Q: A lone tryptophan sits in a loop at the binding site of this target, the phosphohistidine phosphatase SixA from Myxococcota.

The target sequence is: MRIYLVRHGDAIPEEEAGSDRDRWLSAKGREHARILGKLLREERVEPDVILTSPLPRAVQTAELLAQALDYIGIVTSLRCLEPSAQPRVAASEIVARGRSVIVVSHEPAISSLGAMLLGRPAFPQFRTAQCCVIENGKPTFTARADLDQIQPLHID

The starting minibinder is: MSEVEKIMRKVAKDYGVKFQELIGESYTIPVFAGGRFLDAEAVVKSEDRVYLSVFMFDSSPDSPENPVKRRRGNIPVAELEAEVRAAIDAFRS

This is the structural model for those sequences.
Amino acid sequence: MRIYLVRHGDAIPEEEAGSDRDRWLSAKGREHARILGKLLREERVEPDVILTSPLPRAVQTAELLAQALDYIGIVTSLRCLEPSAQPRVAASEIVARGRSVIVVSHEPAISSLGAMLLGRPAFPQFRTAQCCVIENGKPTFTARADLDQIQPLHID
Amino acid sequence: MSEVEKIMRKVAKDYGVKFQELIGESYTIPVFAGGRFLDAEAVVKSEDRVYLSVFMFDSSPDSPENPVKRRRGNIPVAELEAEVRAAIDAFRS
Repeated sequence: MRIYLVRHGDAIPEEEAGSDRDRWLSAKGREHARILGKLLREERVEPDVILTSPLPRAVQTAELLAQALDYIGIVTSLRCLEPSAQPRVAASEIVARGRSVIVVSHEPAISSLGAMLLGRPAFPQFRTAQCCVIENGKPTFTARADLDQIQPLHID
Repeated sequence: MSEVEKIMRKVAKDYGVKFQELIGESYTIPVFAGGRFLDAEAVVKSEDRVYLSVFMFDSSPDSPENPVKRRRGNIPVAELEAEVRAAIDAFRS
């Protein structure tokens, strides 16, 4: 079981979008999502399924990752991945969906989910367009679009 | 200004929707309608070729999950305007 937790890319200000909910990816956010996708492709990531929050910035991030990974499956939105989602519900849905799962969501939900999947009280806050990878209940690596780098993921 | 950029700006203006210019000669039109959205991105490939990526998303408040619909392809620039207009029209229908 390998879970790729992703915080969506940078998004335009609420004032420009008309609401917080409708904020879509900024130019920087799109570029970072492409970089993140490249990093994951270089690690030969092959997801069985890509799951996302239904908010535009998350769906856009998920579709850009799908493009970078040549993922031909459907990107599926789950309401349990929204910012207000309960981590237990999200964790249950994720583990039911496949052996290699990309999950695109928001802070603080995504770090709470990471903590739950590891059985730990806390998980470091994600940067936008950062992927943290949990394999068989263990942290493995993180991909940072802002640094264009893969790094070991250490959770105390 | 590239022909792709001119087309995408024209379409966005005609539909009264947003336009976003991106790094790498990429242009997007995000369209919102009450929790549904369309994202059309055109990336310049050459003088006469463009990569068009369109996805559409409809989030029903009564559904716990919803699929994203997508299509992508390398197409002639001459077909770009018609393709993007058709996508927005289909989204709004």

How should I read each round?

A: As a comparison with the parent, the best design so far. The structures and binding outcomes are all computed, not measured.

Q: What do the binder replacements N66Y and R70K do?

A: They make binding less likely, by the model. N66 hydrogen-bonds through its backbone to target S77, which tyrosine only grazes. K70 keeps the salt bridge to target E63 but loses arginine's hydrogen bond to the G73 backbone. Either loss could matter.

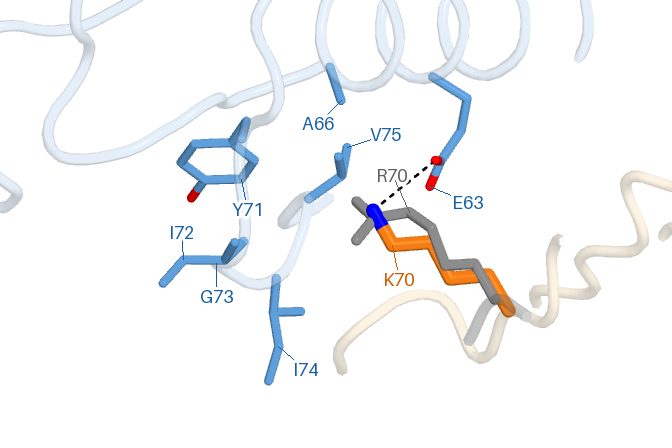
R70K near target E63 and G73, with the old side chain gray, the new one orange and target residues blue. Only one of the repeated predictions is pictured each time, with dashes for its possible hydrogen bonds; the text follows the consensus of the predictions, so the two can differ.

Q: And S60K with R70Q?

A: This pair is predicted more likely to bind and becomes the parent. Where S60 only brushes target R79, K60 rests against target R21. Q70 still touches target E63, without the salt bridge or the bond to G73. Neither replacement can take the credit alone.

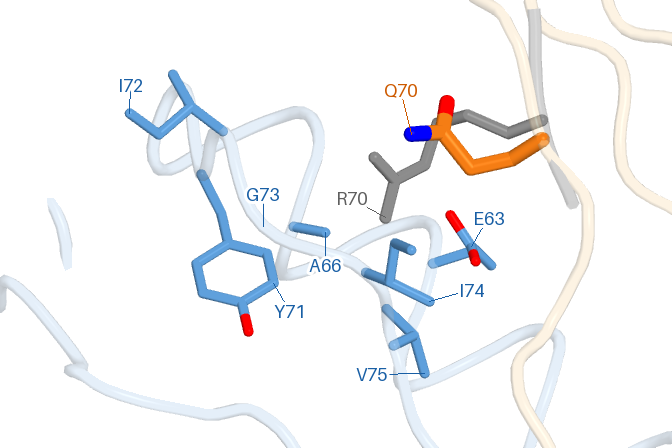
R70Q beside target E63 and G73.

Q: What about P61H and P64G?

A: Binding becomes far less likely in the model. Histidine gives up P61's packing against target P54 and R79, and glycine loses P64's backbone hydrogen bond with R79. The rigid prolines may hold this binder loop in shape.

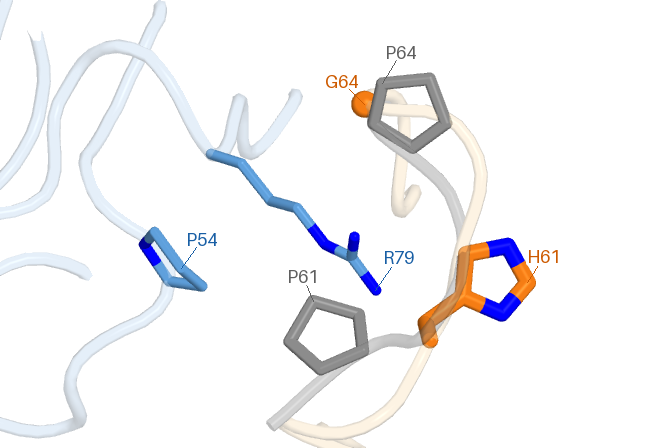
P61H and P64G near target P54 and R79.

Q: How does E65K fare?

A: The model rates it far less likely to bind. E65 lies against target T76 and L78 and forms a salt bridge with R97. Lysine keeps only the L78 packing and puts a positive charge near R97, so attraction probably turns into repulsion.

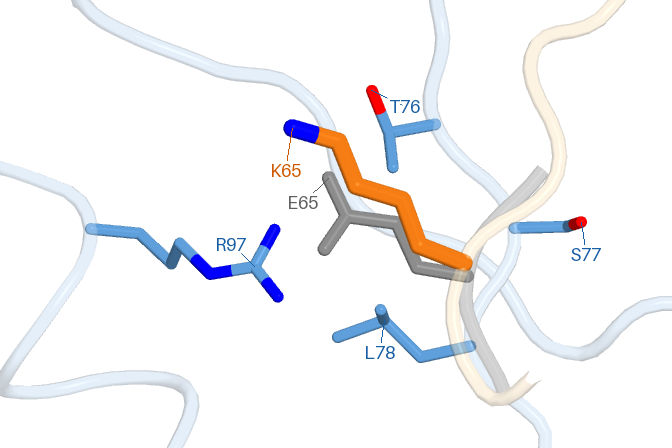
E65K with target T76, L78 and R97.

Q: What happens with S59T and P61S?

A: This design is also far less likely to bind, by the model. T59 preserves serine's contacts with target R21 and P56, but S61 loses proline's fit against P54 and R79, and binder K60 leaves R21. That suggests a sensitive loop, without isolating either replacement.

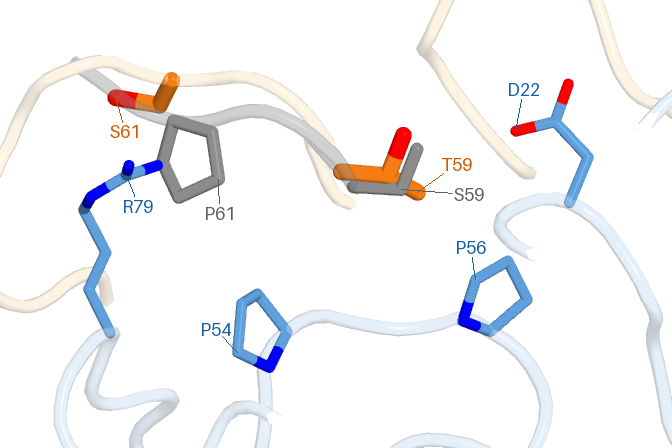
S59T and P61S among target P54, P56 and R79.

Q: And F57M, in the binder's fourth strand?

A: It comes out less likely to bind in the prediction. Phenylalanine touches target P56 and V59, while methionine touches P54 and V59. Both suit a nonpolar patch, so the contacts leave the drop unexplained.

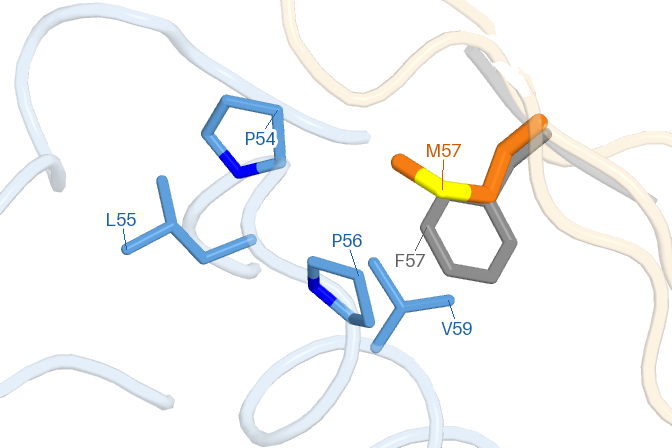
F57M against target P54, P56 and V59.

Q: What does K60D do?

A: By the model, it makes binding less likely. Aspartate keeps lysine's packing against target R21 and even adds a salt bridge to it. These contacts do not account for the result, a reminder that pairing charges guarantees nothing.

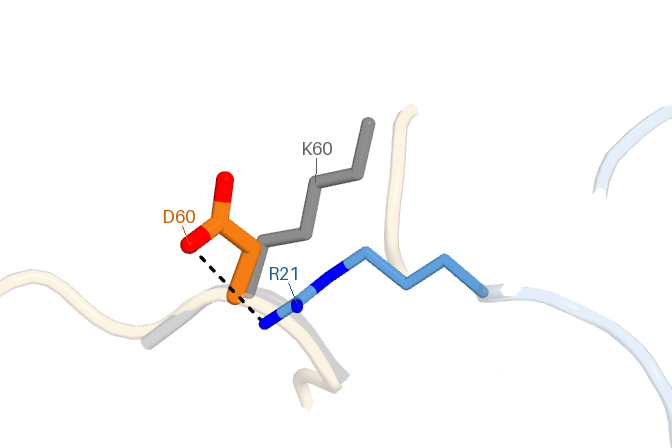
K60D next to target R21.

Q: What about P30L with Q70R?

A: Together they give a new parent, modeled as more likely to bind. Leucine, like proline, lies against target W24, and may suit a strand better. The restored R70 regains its salt bridge to target E63 and its bond to the G73 backbone. Binder K60 also trades target R21 for a backbone hydrogen bond to R79. The round does not separate these effects.

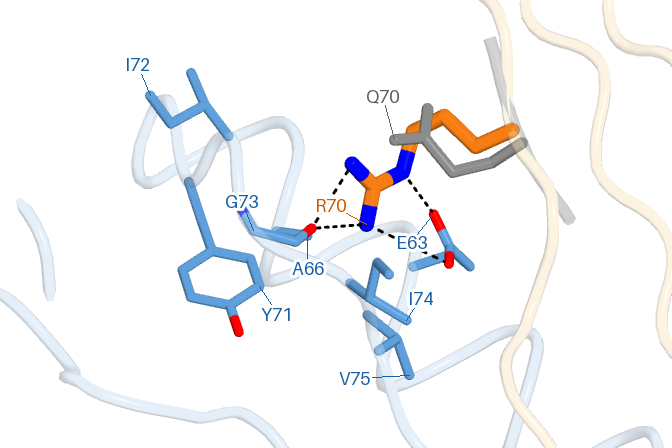
Q70R beside target E63 and G73.

Q: How does D39W turn out?

A: It is far less likely to bind, the model predicts. D39, in the third strand, forms a salt bridge with target R30 and a hydrogen bond with Q60. Tryptophan exchanges these for packing against Q60, E63 and L64, while binder F55 loses touch with target V59 and Q60. Bulk seems a poor substitute for matched polar chemistry here.

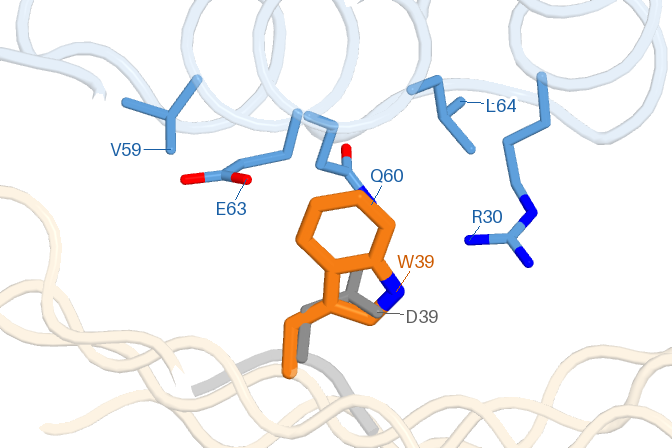
D39W among target R30, Q60, E63 and L64.

Q: And F55Y with P61Q?

A: The predicted chance of binding is about the same, so the parent stays. Tyrosine keeps phenylalanine's contacts with target V59 and E63, though not Q60. In this parent P61 only skims target R79, as does glutamine, so there may be little to lose there.

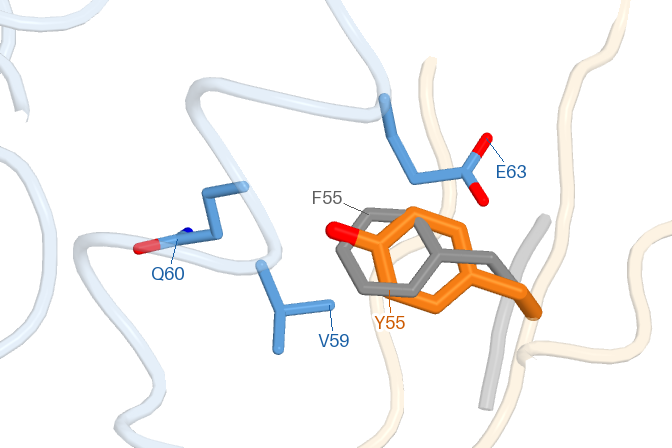
F55Y against target V59, Q60 and E63.

Q: What comes of I23P and F57V?

A: The model finds binding about as likely as before, and neither is kept. Proline touches target E31 as isoleucine does. Valine holds on to target V59 and swaps P54 for P56, suggesting that an aromatic ring is not essential at binder position 57.

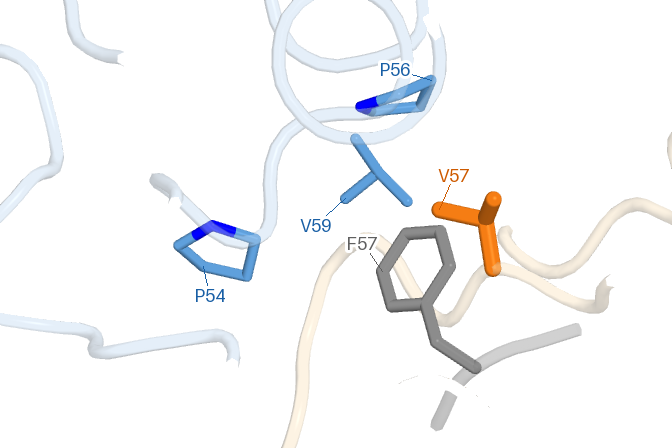
F57V near target P54, P56 and V59.

Q: What about I23T alone?

A: It leaves the prediction essentially level, and the parent stands. Threonine loses isoleucine's packing against target E31 and finds no lasting partner, so that contact probably contributes little.

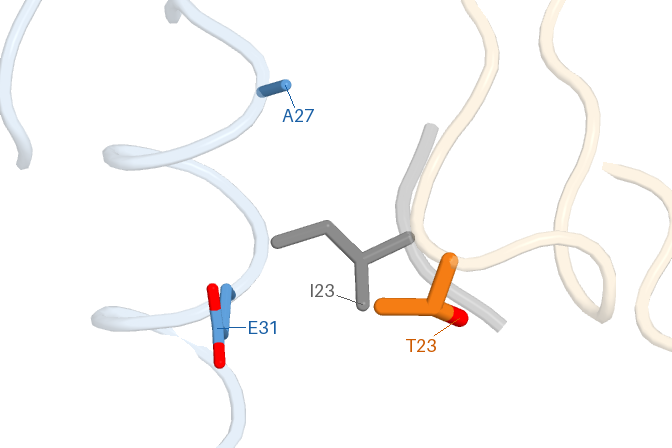
I23T near target A27 and E31.

Q: And P61R with V68F?

A: That variant is less likely to bind, by the model. V68 nestles among target V59, E63 and V75 and pairs its backbone with that of V75. Phenylalanine loses all of this, perhaps because it is too large. R61 also lacks proline's faint touch on target R79, so the cause is not isolated.

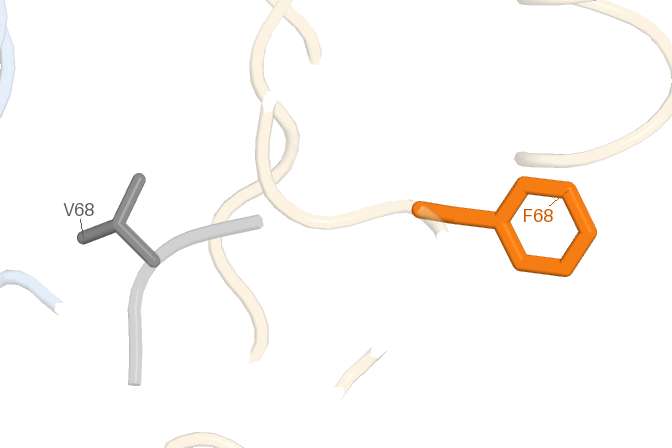
V68F, with the old binder laid onto the new pose and no target residue close enough to draw.

Q: How does L30H compare?

A: It is about equally likely to bind in the model, and leucine stays. Histidine still leans on target W24 and adds hydrogen bonds to W24 and Q60. The cost of taking a polar group out of water may cancel their benefit.

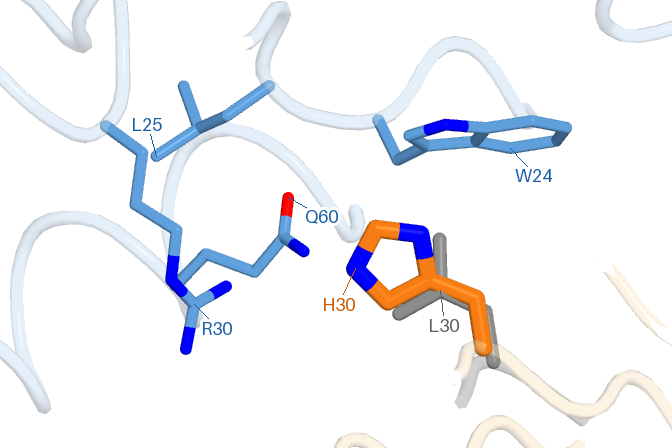
L30H with target W24 and Q60.

Q: What does L22N do?

A: Binding is predicted to be more likely, and the replacement is carried forward. L22, in a loop, rests on target A27 and R30, which asparagine hardly reaches. Nearby, however, binder Q20 gains a hydrogen bond to target W24 and packing against S26, so the benefit may be indirect.

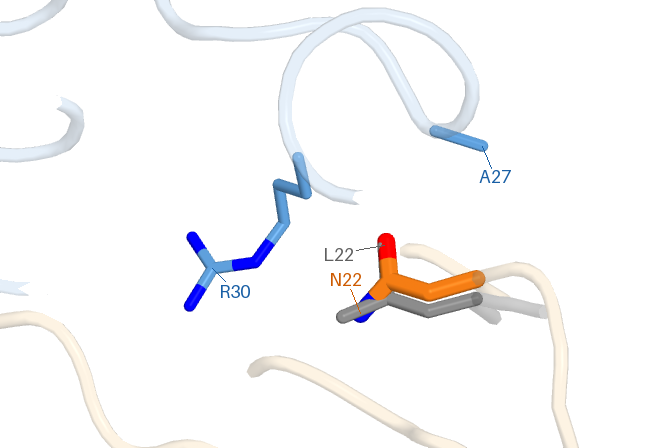
L22N near target A27 and R30.

Q: And V68Y with R72T?

A: The model makes this pair less likely to bind. Tyrosine loses valine's packing and its backbone bond to target V75, again suggesting limited room. Threonine loses R72's contact with target Q67 and its hydrogen bond to the Y71 backbone. Binder P64's bond to target R79 goes too. Either replacement could be responsible.

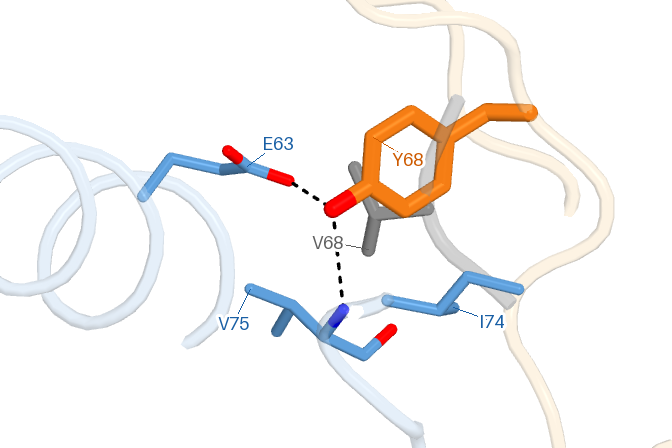
V68Y near target E63, I74 and V75, with the old binder laid onto the new pose.

Q: Which design is best overall?

A: The one carrying L22N, P30L and S60K, with arginine back at position 70. By the model, it is far more likely to bind than the start, and its interface is predicted with confidence.

Its sequence is: MSEVEKIMRKVAKDYGVKFQENIGESYTILVFAGGRFLDAEAVVKSEDRVYLSVFMFDSKPDSPENPVKRRRGNIPVAELEAEVRAAIDAFRS

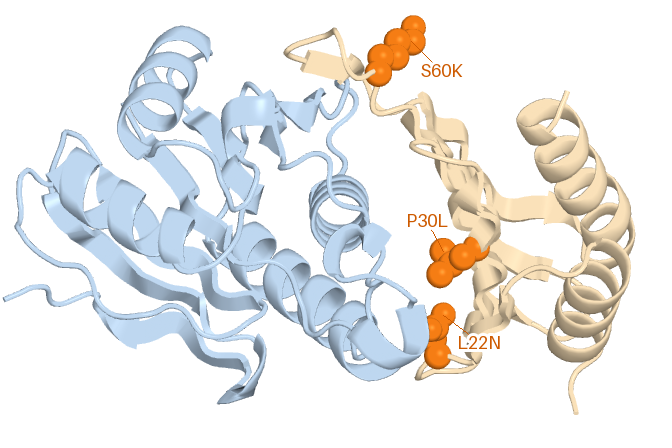
The final complex, with the target pale blue, the binder pale orange and side chains that differ from the start as orange spheres.

Q: So what does this target want from a binder?

A: The predictions favor acidic side chains facing its arginines at R30 and R97. Binder D39 and E65 fill those roles and have the clearest support, from single replacements. Binder E41 also pairs with target R30 and R34, though it is never varied, and binder R70 answers target E63.

They also favor nonpolar cover, with binder L30 and F32 over target W24, and binder F37, F55 and F57 around target P56 and V59. Binder P64, N66 and a compact V68 supply backbone bonds to target R79, S77 and V75. In the binder's loops, asparagine is preferred to leucine at 22, and lysine to aspartate at 60, while position 23 seems tolerant.

The predictions disfavor lysine at binder position 65, tryptophan at 39 and methionine at 57. Less certainly, because those replacements come in pairs, they argue against aromatic rings at 66 or 68 and against removing the prolines at 61 and 64 where these engage the target.